Side-chain changes in a nanobody against a DUF559 protein

The nanobody in this study covered a surface of strands and flanking helices on a DUF559 domain-containing protein from Gammaproteobacteria. The site presented an exposed strand edge, available for backbone hydrogen bonds, among aromatic, aliphatic and charged side chains. Every structure described here was predicted, and every effect came from a computed assessment of the interface, not from measurement.

Target sequence: MENSKQLRKQMTPEEFRLWYLLRGRRFFGYKFRRQMPIGPYVADFACFKAKLIIELDGGQHQSKEKYDSRRTEFLHTNGWEVVRFWNNEFTSQEEEVLTVILQKLQSLMPSP

Starting nanobody sequence: EVQLVESGGGVVQPGRSLRLSCAASGFTFSNYAMHWVRQAPGKGLEWIGNIGSGGVASYNPSLKSLVTISRDDSTNTLYLQMNSLRAEDTAIYYCARNSDPYLYYGLDTKGLAYWGKGTLVTVSS

Co-folded model of the target and the binder:
Amino acid sequence: MENSKQLRKQMTPEEFRLWYLLRGRRFFGYKFRRQMPIGPYVADFACFKAKLIIELDGGQHQSKEKYDSRRTEFLHTNGWEVVRFWNNEFTSQEEEVLTVILQKLQSLMPSP
Amino acid sequence: EVQLVESGGGVVQPGRSLRLSCAASGFTFSNYAMHWVRQAPGKGLEWIGNIGSGGVASYNPSLKSLVTISRDDSTNTLYLQMNSLRAEDTAIYYCARNSDPYLYYGLDTKGLAYWGKGTLVTVSS
Repeated sequence: MENSKQLRKQMTPEEFRLWYLLRGRRFFGYKFRRQMPIGPYVADFACFKAKLIIELDGGQHQSKEKYDSRRTEFLHTNGWEVVRFWNNEFTSQEEEVLTVILQKLQSLMPSP
Repeated sequence: EVQLVESGGGVVQPGRSLRLSCAASGFTFSNYAMHWVRQAPGKGLEWIGNIGSGGVASYNPSLKSLVTISRDDSTNTLYLQMNSLRAEDTAIYYCARNSDPYLYYGLDTKGLAYWGKGTLVTVSS
């Protein structure tokens, strides 16, 4: 039986790809963290200085916690911008998704 | 009842600018990301961009240099500024809202549950 701890440790192929692109300040010098604790919740990919959270959504494989309005409200009231992208969108339109992420970062934190 | 009413459309010459408005009512406007989407004749929906509750906008990369999205939470109004209009910008322009507060997607219209009826922009000489 699958449990939430095991799912949190395993990345989808899309998450693996995104982390590869973001880690180590590879994305225009912005520092991202994976599986970042924020209060009682965990953010998939977060840039702390910009207060930006990026999440990929696989639909039926997505954690039900991420659709809980209490989580999203908590993150927003604590100053976080939460932007999601569908897995298939990221796969088929990777450059466009990365461009939108960069737009959000530059607006929130003009220099890394 | 959620209502979104677009205005500002009409016939405009190529090279001119146009500002569209979307008047929102029936919900706490400031809690929601808002989106602009357009549909050219015979084409599918094209996402233009969004603006979050904090005023942070992002845009379809193919349209970034042509458009600016803003919001005024004191008047519950969303705006789309379009510059240097071309014939291919002829479309019905819609404003849209996510189904839930704080839950939105950066490129896709799948999470957009509430739509206005649209305002037609025709770019013609």

Residues were numbered sequentially along each chain, without an antibody numbering scheme. In the starting model, CDR3 residues Tyr104 and Gly106 paired with the backbone of target Arg84, while CDR2 lay against the target helix bearing Gln103 and Lys104. Each candidate was built from and compared with the reference, the best design up to that point, beginning with the starting nanobody.

The first candidate, S58P+Y104S+Y105R, was predicted to bind worse. In the reference, CDR2 Ser58 rested against target Gln103 and Lys104, and CDR3 Tyr104 and Tyr105 hydrogen-bonded to target Glu81 and Asp57, respectively. The candidate could not be placed reliably on the target. Removing two aromatic rings was a plausible cause, but the three changes could not be separated.

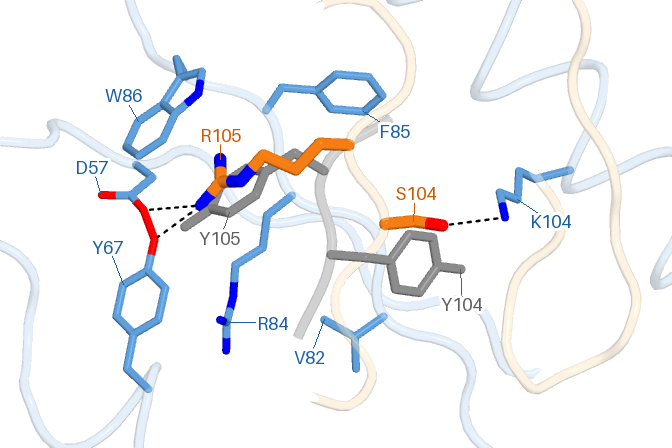
Y104S and Y105R are shown near target Asp57, Arg84 and Trp86, with old side chains in gray, new ones in orange and target residues in blue. Throughout, dashed lines are the polar contacts of just the one model drawn; only those that persist from model to model count as bonds in the text.

Y105N alone also ranked lower. Besides bonding to target Asp57, the tyrosine had lain against target Arg84, Phe85 and Trp86. No dependable binding geometry emerged for asparagine, whose small amide probably could not cover the same surface.

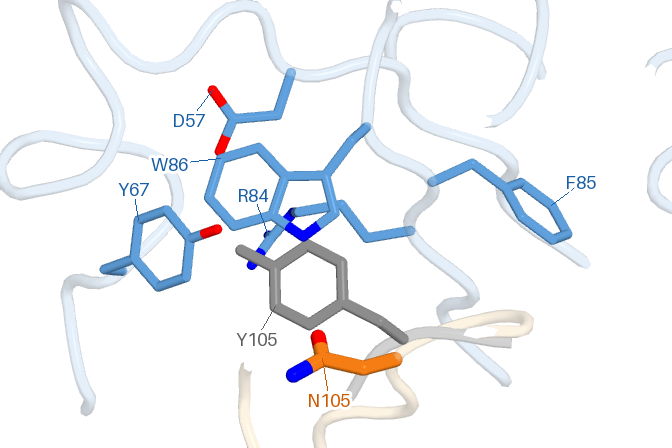
Y105N is shown with target Asp57, Arg84, Phe85 and Trp86.

With L103V in CDR3, predicted affinity increased. Leucine had contacted only target Arg84, whereas valine also met target Thr72 and Val82. The shorter, β-branched side chain appeared to fit better between helix and strand, and this candidate became the reference.

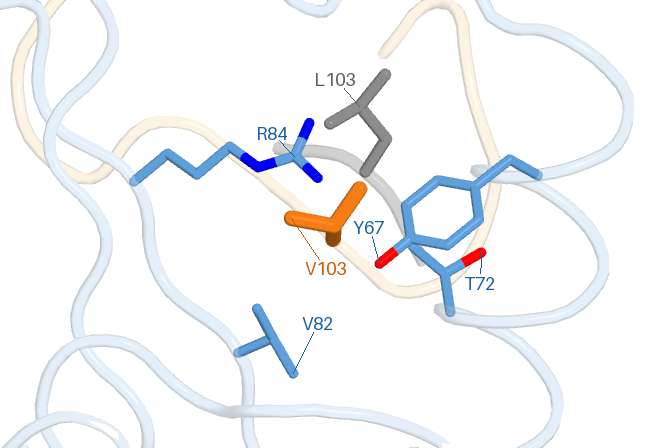
L103V is shown with target Thr72, Val82 and Arg84.

G54R in CDR2 was expected to enhance affinity. Glycine had only grazed target Glu81, but arginine lay along target His76 and Gly79 and donated a hydrogen bond to the His76 backbone. Its length probably let it engage the end of that helix, where carbonyl groups tend to be available. The change was carried forward with L103V.

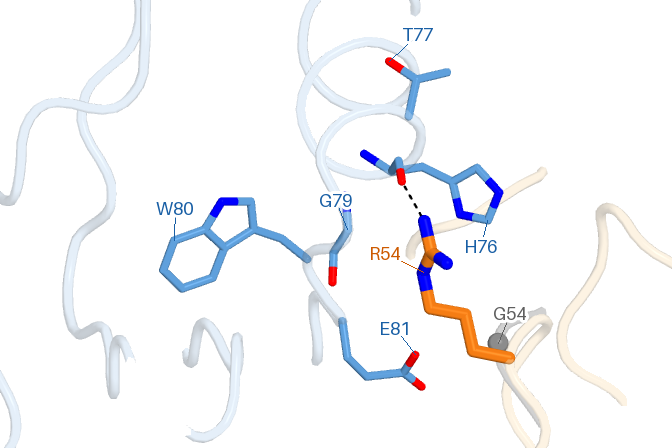
G54R is shown with target His76, Gly79 and Glu81.

Y102F in CDR3 left predicted affinity essentially unchanged and was not retained. Phenylalanine kept the ring contacts with target Glu73 and His76 and added one with target Thr72. The tyrosine hydroxyl therefore seemed to contribute little against this helix.

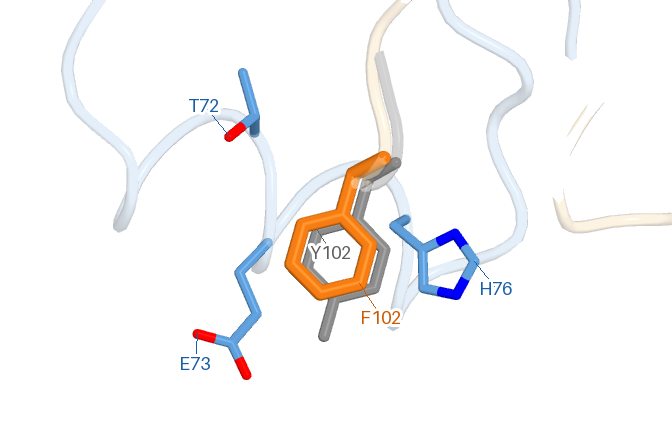
Y102F is shown with target Thr72, Glu73 and His76.

L107N, further along CDR3, ranked about level with the reference and was set aside. Leucine had touched target Phe85, Glu89, Glu96, Val97 and Val100. Asparagine stayed against Phe85 and hydrogen-bonded to Glu96, so a polar interaction may have made up for the lost nonpolar contact.

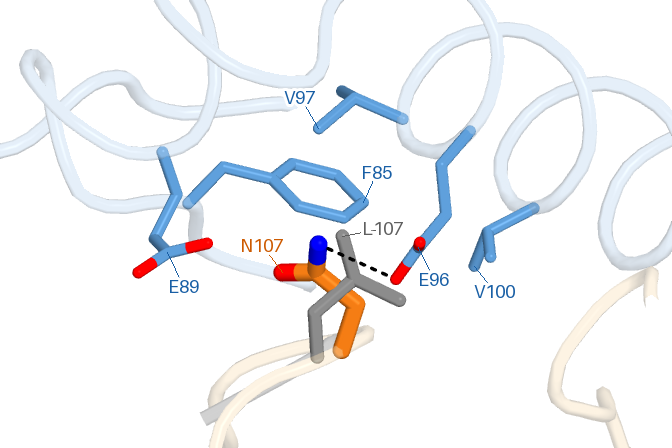
L107N is shown with target Phe85, Glu96, Val97 and Val100.

The R54N candidate was predicted to bind far worse. Asparagine formed a hydrogen bond to target Glu81 but gave up the arginine's hold on target His76 and Gly79, and nanobody Ser58 lost its bond to target Lys104. A short polar group apparently could not replace one that reached the helix end.

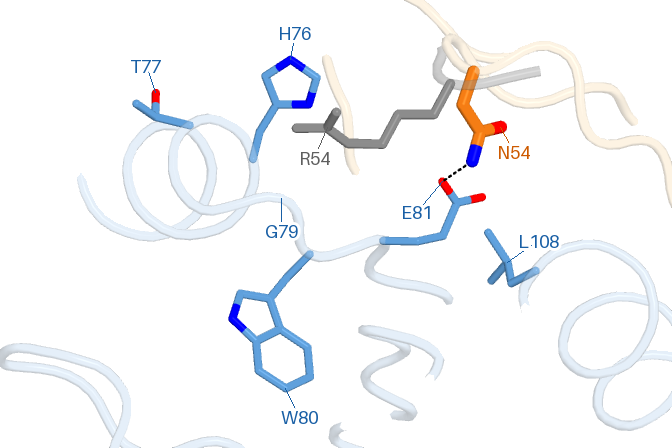
R54N is shown with target His76, Gly79 and Glu81.

For the CDR3 combination V103D+L107F+D108S, predicted affinity decreased sharply. In the reference, Val103 sat among target Thr72, Val82 and Arg84, Leu107 covered the patch around target Phe85, and Asp108 hydrogen-bonded to target Trp86. The candidate gave no reliable complex, so its contacts were unknown. Burying a charge in place of valine could have been costly, although no single change could be blamed.

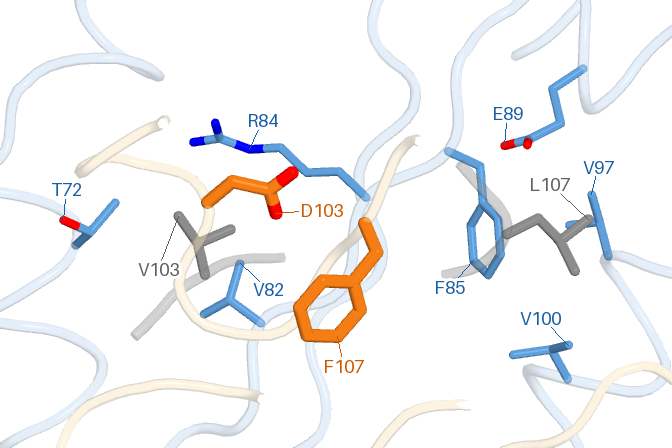
V103D and L107F are shown laid onto the reference pose, near target Thr72, Val82, Arg84 and Phe85.

Y105L ranked far lower. Leucine made only marginal contact with target Arg84 and lost the tyrosine's interactions with target Asp57, Phe85 and Trp86. Hydrophobicity alone seemed insufficient where a flat ring with a terminal hydroxyl had fitted.

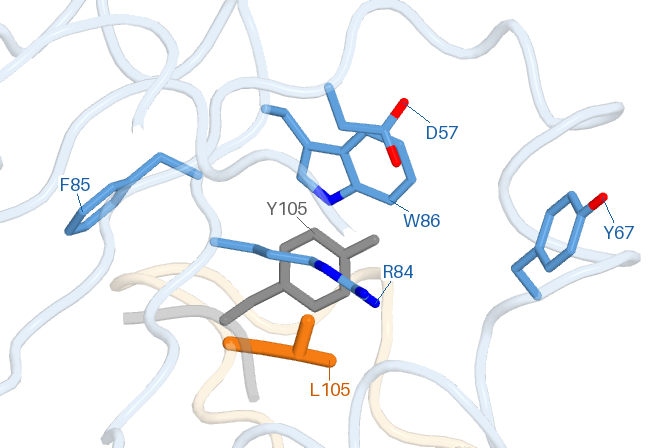
Y105L is shown with target Asp57, Arg84, Phe85 and Trp86.

V56I in CDR2 was predicted to bind about equally well, and the reference stood. Both residues contacted target Glu81, Lys104 and Leu108 and hydrogen-bonded through their backbone to Lys104. The extra carbon was accommodated but found no new partner.

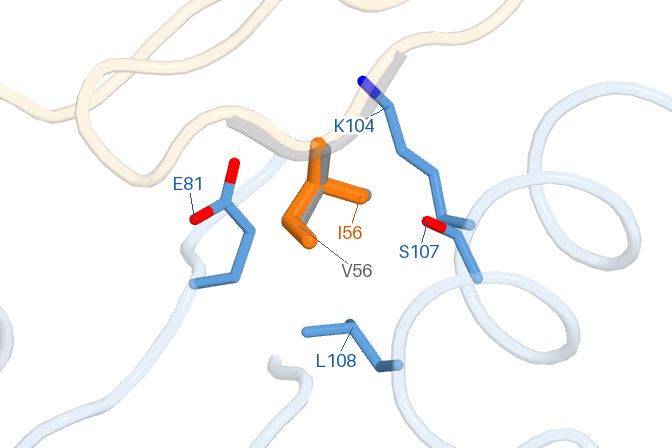
V56I is shown with target Glu81, Lys104 and Leu108.

Y105E was expected to reduce affinity. Glutamate formed a salt bridge with target Arg84, but the contacts with target Asp57, Phe85 and Trp86 disappeared, as did the hydrogen bond from nanobody Asp108 to Trp86. The charge pair apparently did not repay the loss of the ring and its hydroxyl.

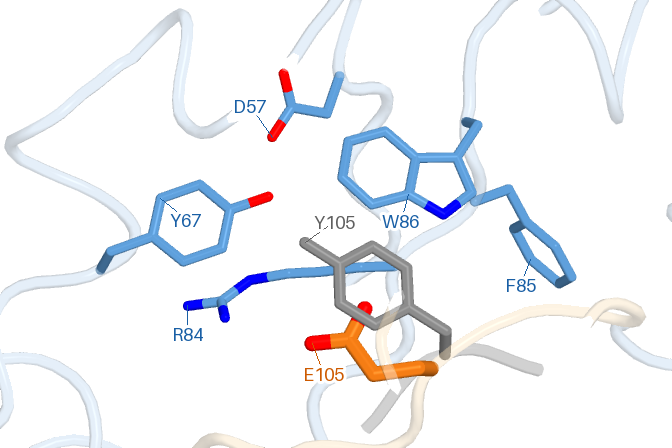
Y105E is shown with target Asp57, Arg84 and Trp86.

With Y105V, predicted affinity decreased greatly. Valine scarcely reached target Arg84 and made none of the tyrosine's other contacts. Like leucine, it probably left much of this stretch of strand uncovered.

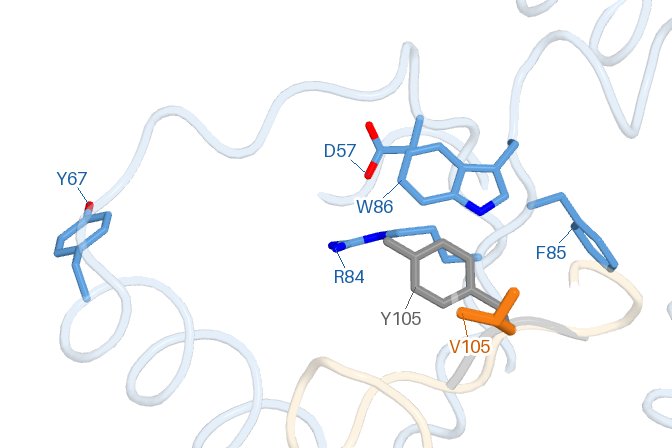
Y105V is shown with target Asp57, Arg84, Phe85 and Trp86.

V103T made no appreciable difference to the ranking and was not kept. Threonine, which closely resembles valine in shape, contacted the same target residues, Thr72, Val82 and Arg84. Together with the earlier result for leucine, this suggested that compact branching mattered more here than strict hydrophobicity.

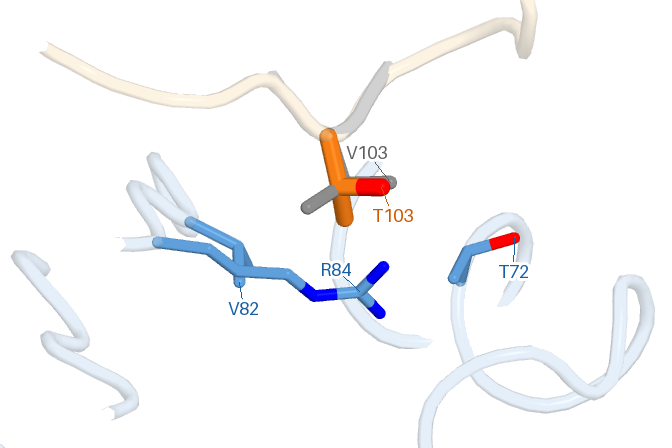
V103T is shown with target Thr72, Val82 and Arg84.

Y102R was predicted to bind much worse. Where tyrosine had rested on target Glu73 and His76, arginine formed a salt bridge with the first and a hydrogen bond with the second. These seemingly favorable contacts did not explain the result, although the tolerance for phenylalanine pointed to a preference for an aromatic ring.

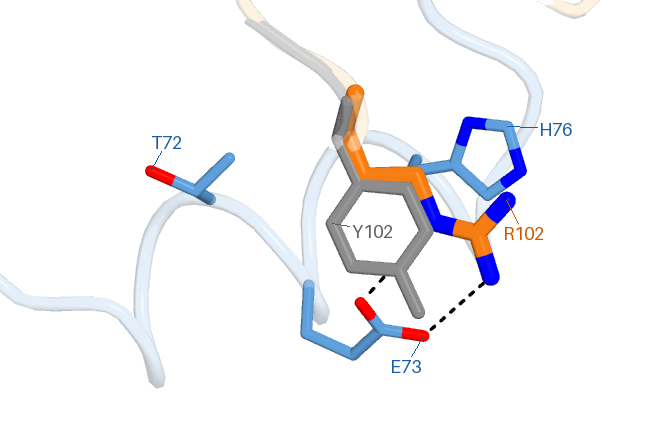
Y102R is shown with target Thr72, Glu73 and His76.

P101R, at the neighboring CDR3 position, was expected to leave affinity about the same and was not adopted. Proline had only brushed target Thr72, while arginine formed a salt bridge with target Glu73. Exposed charge pairs often gain little over their interactions with water, which may have been the case here.

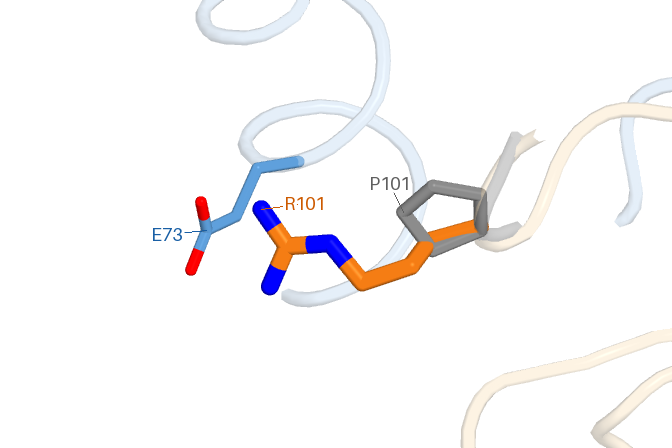
P101R is shown with target Glu73.

The candidate V56I+S58A+N98G ranked higher and became the reference. In CDR2, Ile56 kept the valine's contacts and added target Ser107, while Ala58 remained against target Gln103 and Lys104 without the serine's hydrogen bond. CDR3 position 98 had no consistent target contact before or after. Nanobody Arg54 also gained hydrogen bonds to the His76 side chain and Trp80 backbone of the target. Because V56I alone had been neutral, the gain presumably involved one or both of the other changes, perhaps through a small adjustment of the loops.

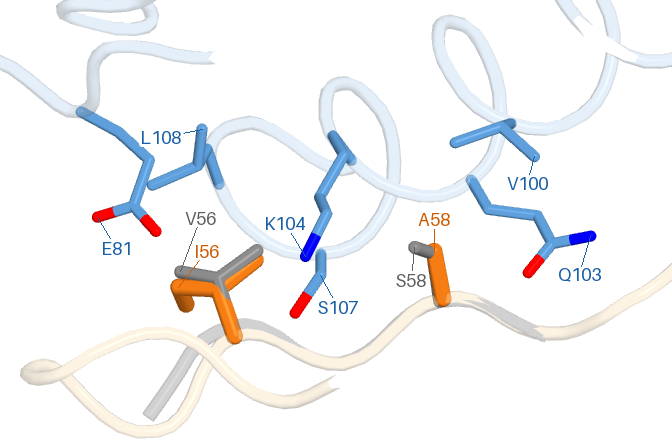
V56I and S58A are shown with target Gln103, Lys104, Ser107 and Leu108.

When Y105L was made in this new reference, predicted affinity again decreased steeply. Leucine lost contact with target Asp57, Phe85 and Trp86 and hardly met target Arg84. New salt bridges, from nanobody Arg54 to target Glu81 and from nanobody Asp100 to target Arg84, did not compensate. The preference for tyrosine thus held in both backgrounds.

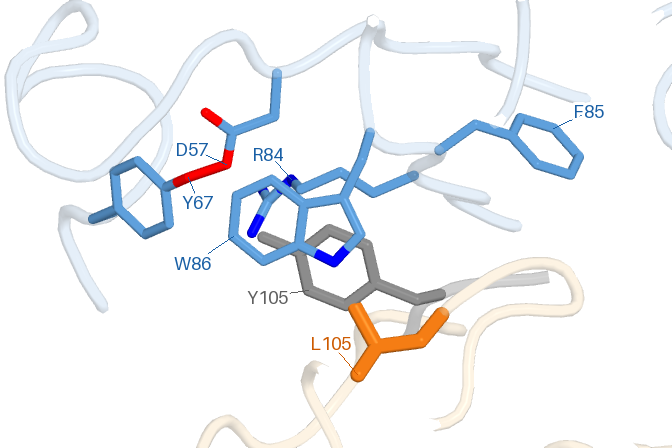
Y105L is shown beside target Asp57, Arg84, Phe85 and Trp86.

R54F+I56W+L107Y was expected to reduce affinity. Phe54 lay against target His76, Gly79 and Glu81 but lacked the arginine's hydrogen bonds. Trp56 kept its backbone bond yet lost packing against target Glu81 and Lys104, and Tyr107 added target Gln93 to the leucine's contacts. The lost bonds at position 54 offered one explanation, but none of these changes was tested alone.

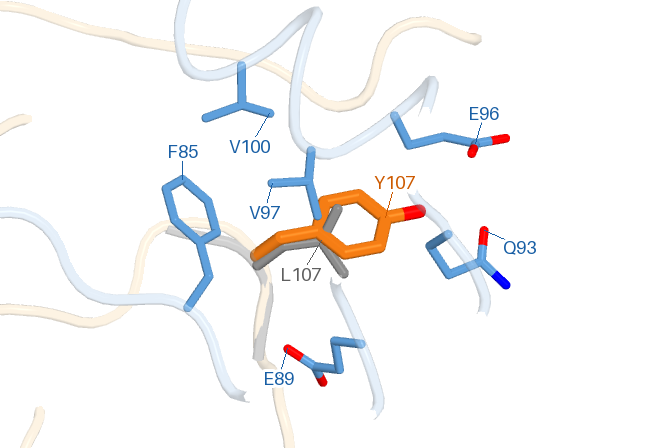
L107Y is shown with target Phe85, Gln93 and Glu96.

The best design overall carried G54R+V56I+S58A+N98G+L103V. It was predicted to bind far better than the starting nanobody, and its interface was modelled with confidence.

Final nanobody sequence: EVQLVESGGGVVQPGRSLRLSCAASGFTFSNYAMHWVRQAPGKGLEWIGNIGSRGIAAYNPSLKSLVTISRDDSTNTLYLQMNSLRAEDTAIYYCARGSDPYVYYGLDTKGLAYWGKGTLVTVSS

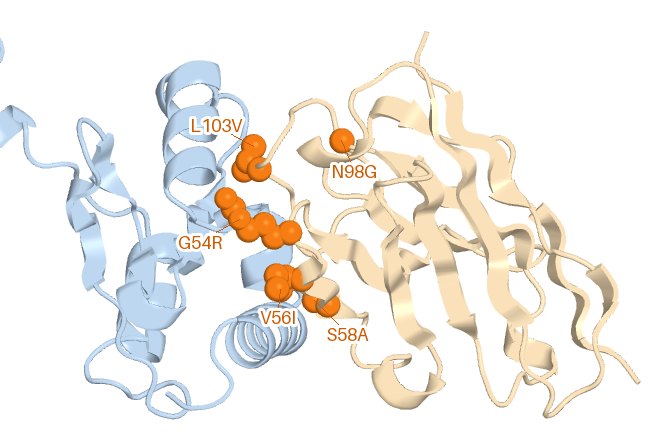
The whole final complex is shown with the target in pale blue, the nanobody in pale orange and the side chains that differ from the start as orange spheres.

Taken together, the predictions favored a CDR3 that paired with the target strand at Val82 and Arg84 through the backbone of nanobody Tyr104 and Gly106. Within that loop they favored tyrosine at 105, spanning target Arg84 to Trp86 and bonding to target Asp57, a compact valine or threonine at 103, and an aromatic ring at 102. In CDR2 they favored arginine at 54, long enough to hydrogen-bond around target His76. Isoleucine at 56 and alanine at 58 were favored as a set with glycine at 98, while nanobody position 107 accepted either leucine or asparagine.

The predictions argued against aliphatic, small polar or acidic replacements for nanobody Tyr105, against arginine at 102, and against shortening Arg54 to asparagine or glycine. Added salt bridges never accompanied a higher rank, so this surface appeared to reward fitted shape and well-placed hydrogen bonds more than extra charge pairs.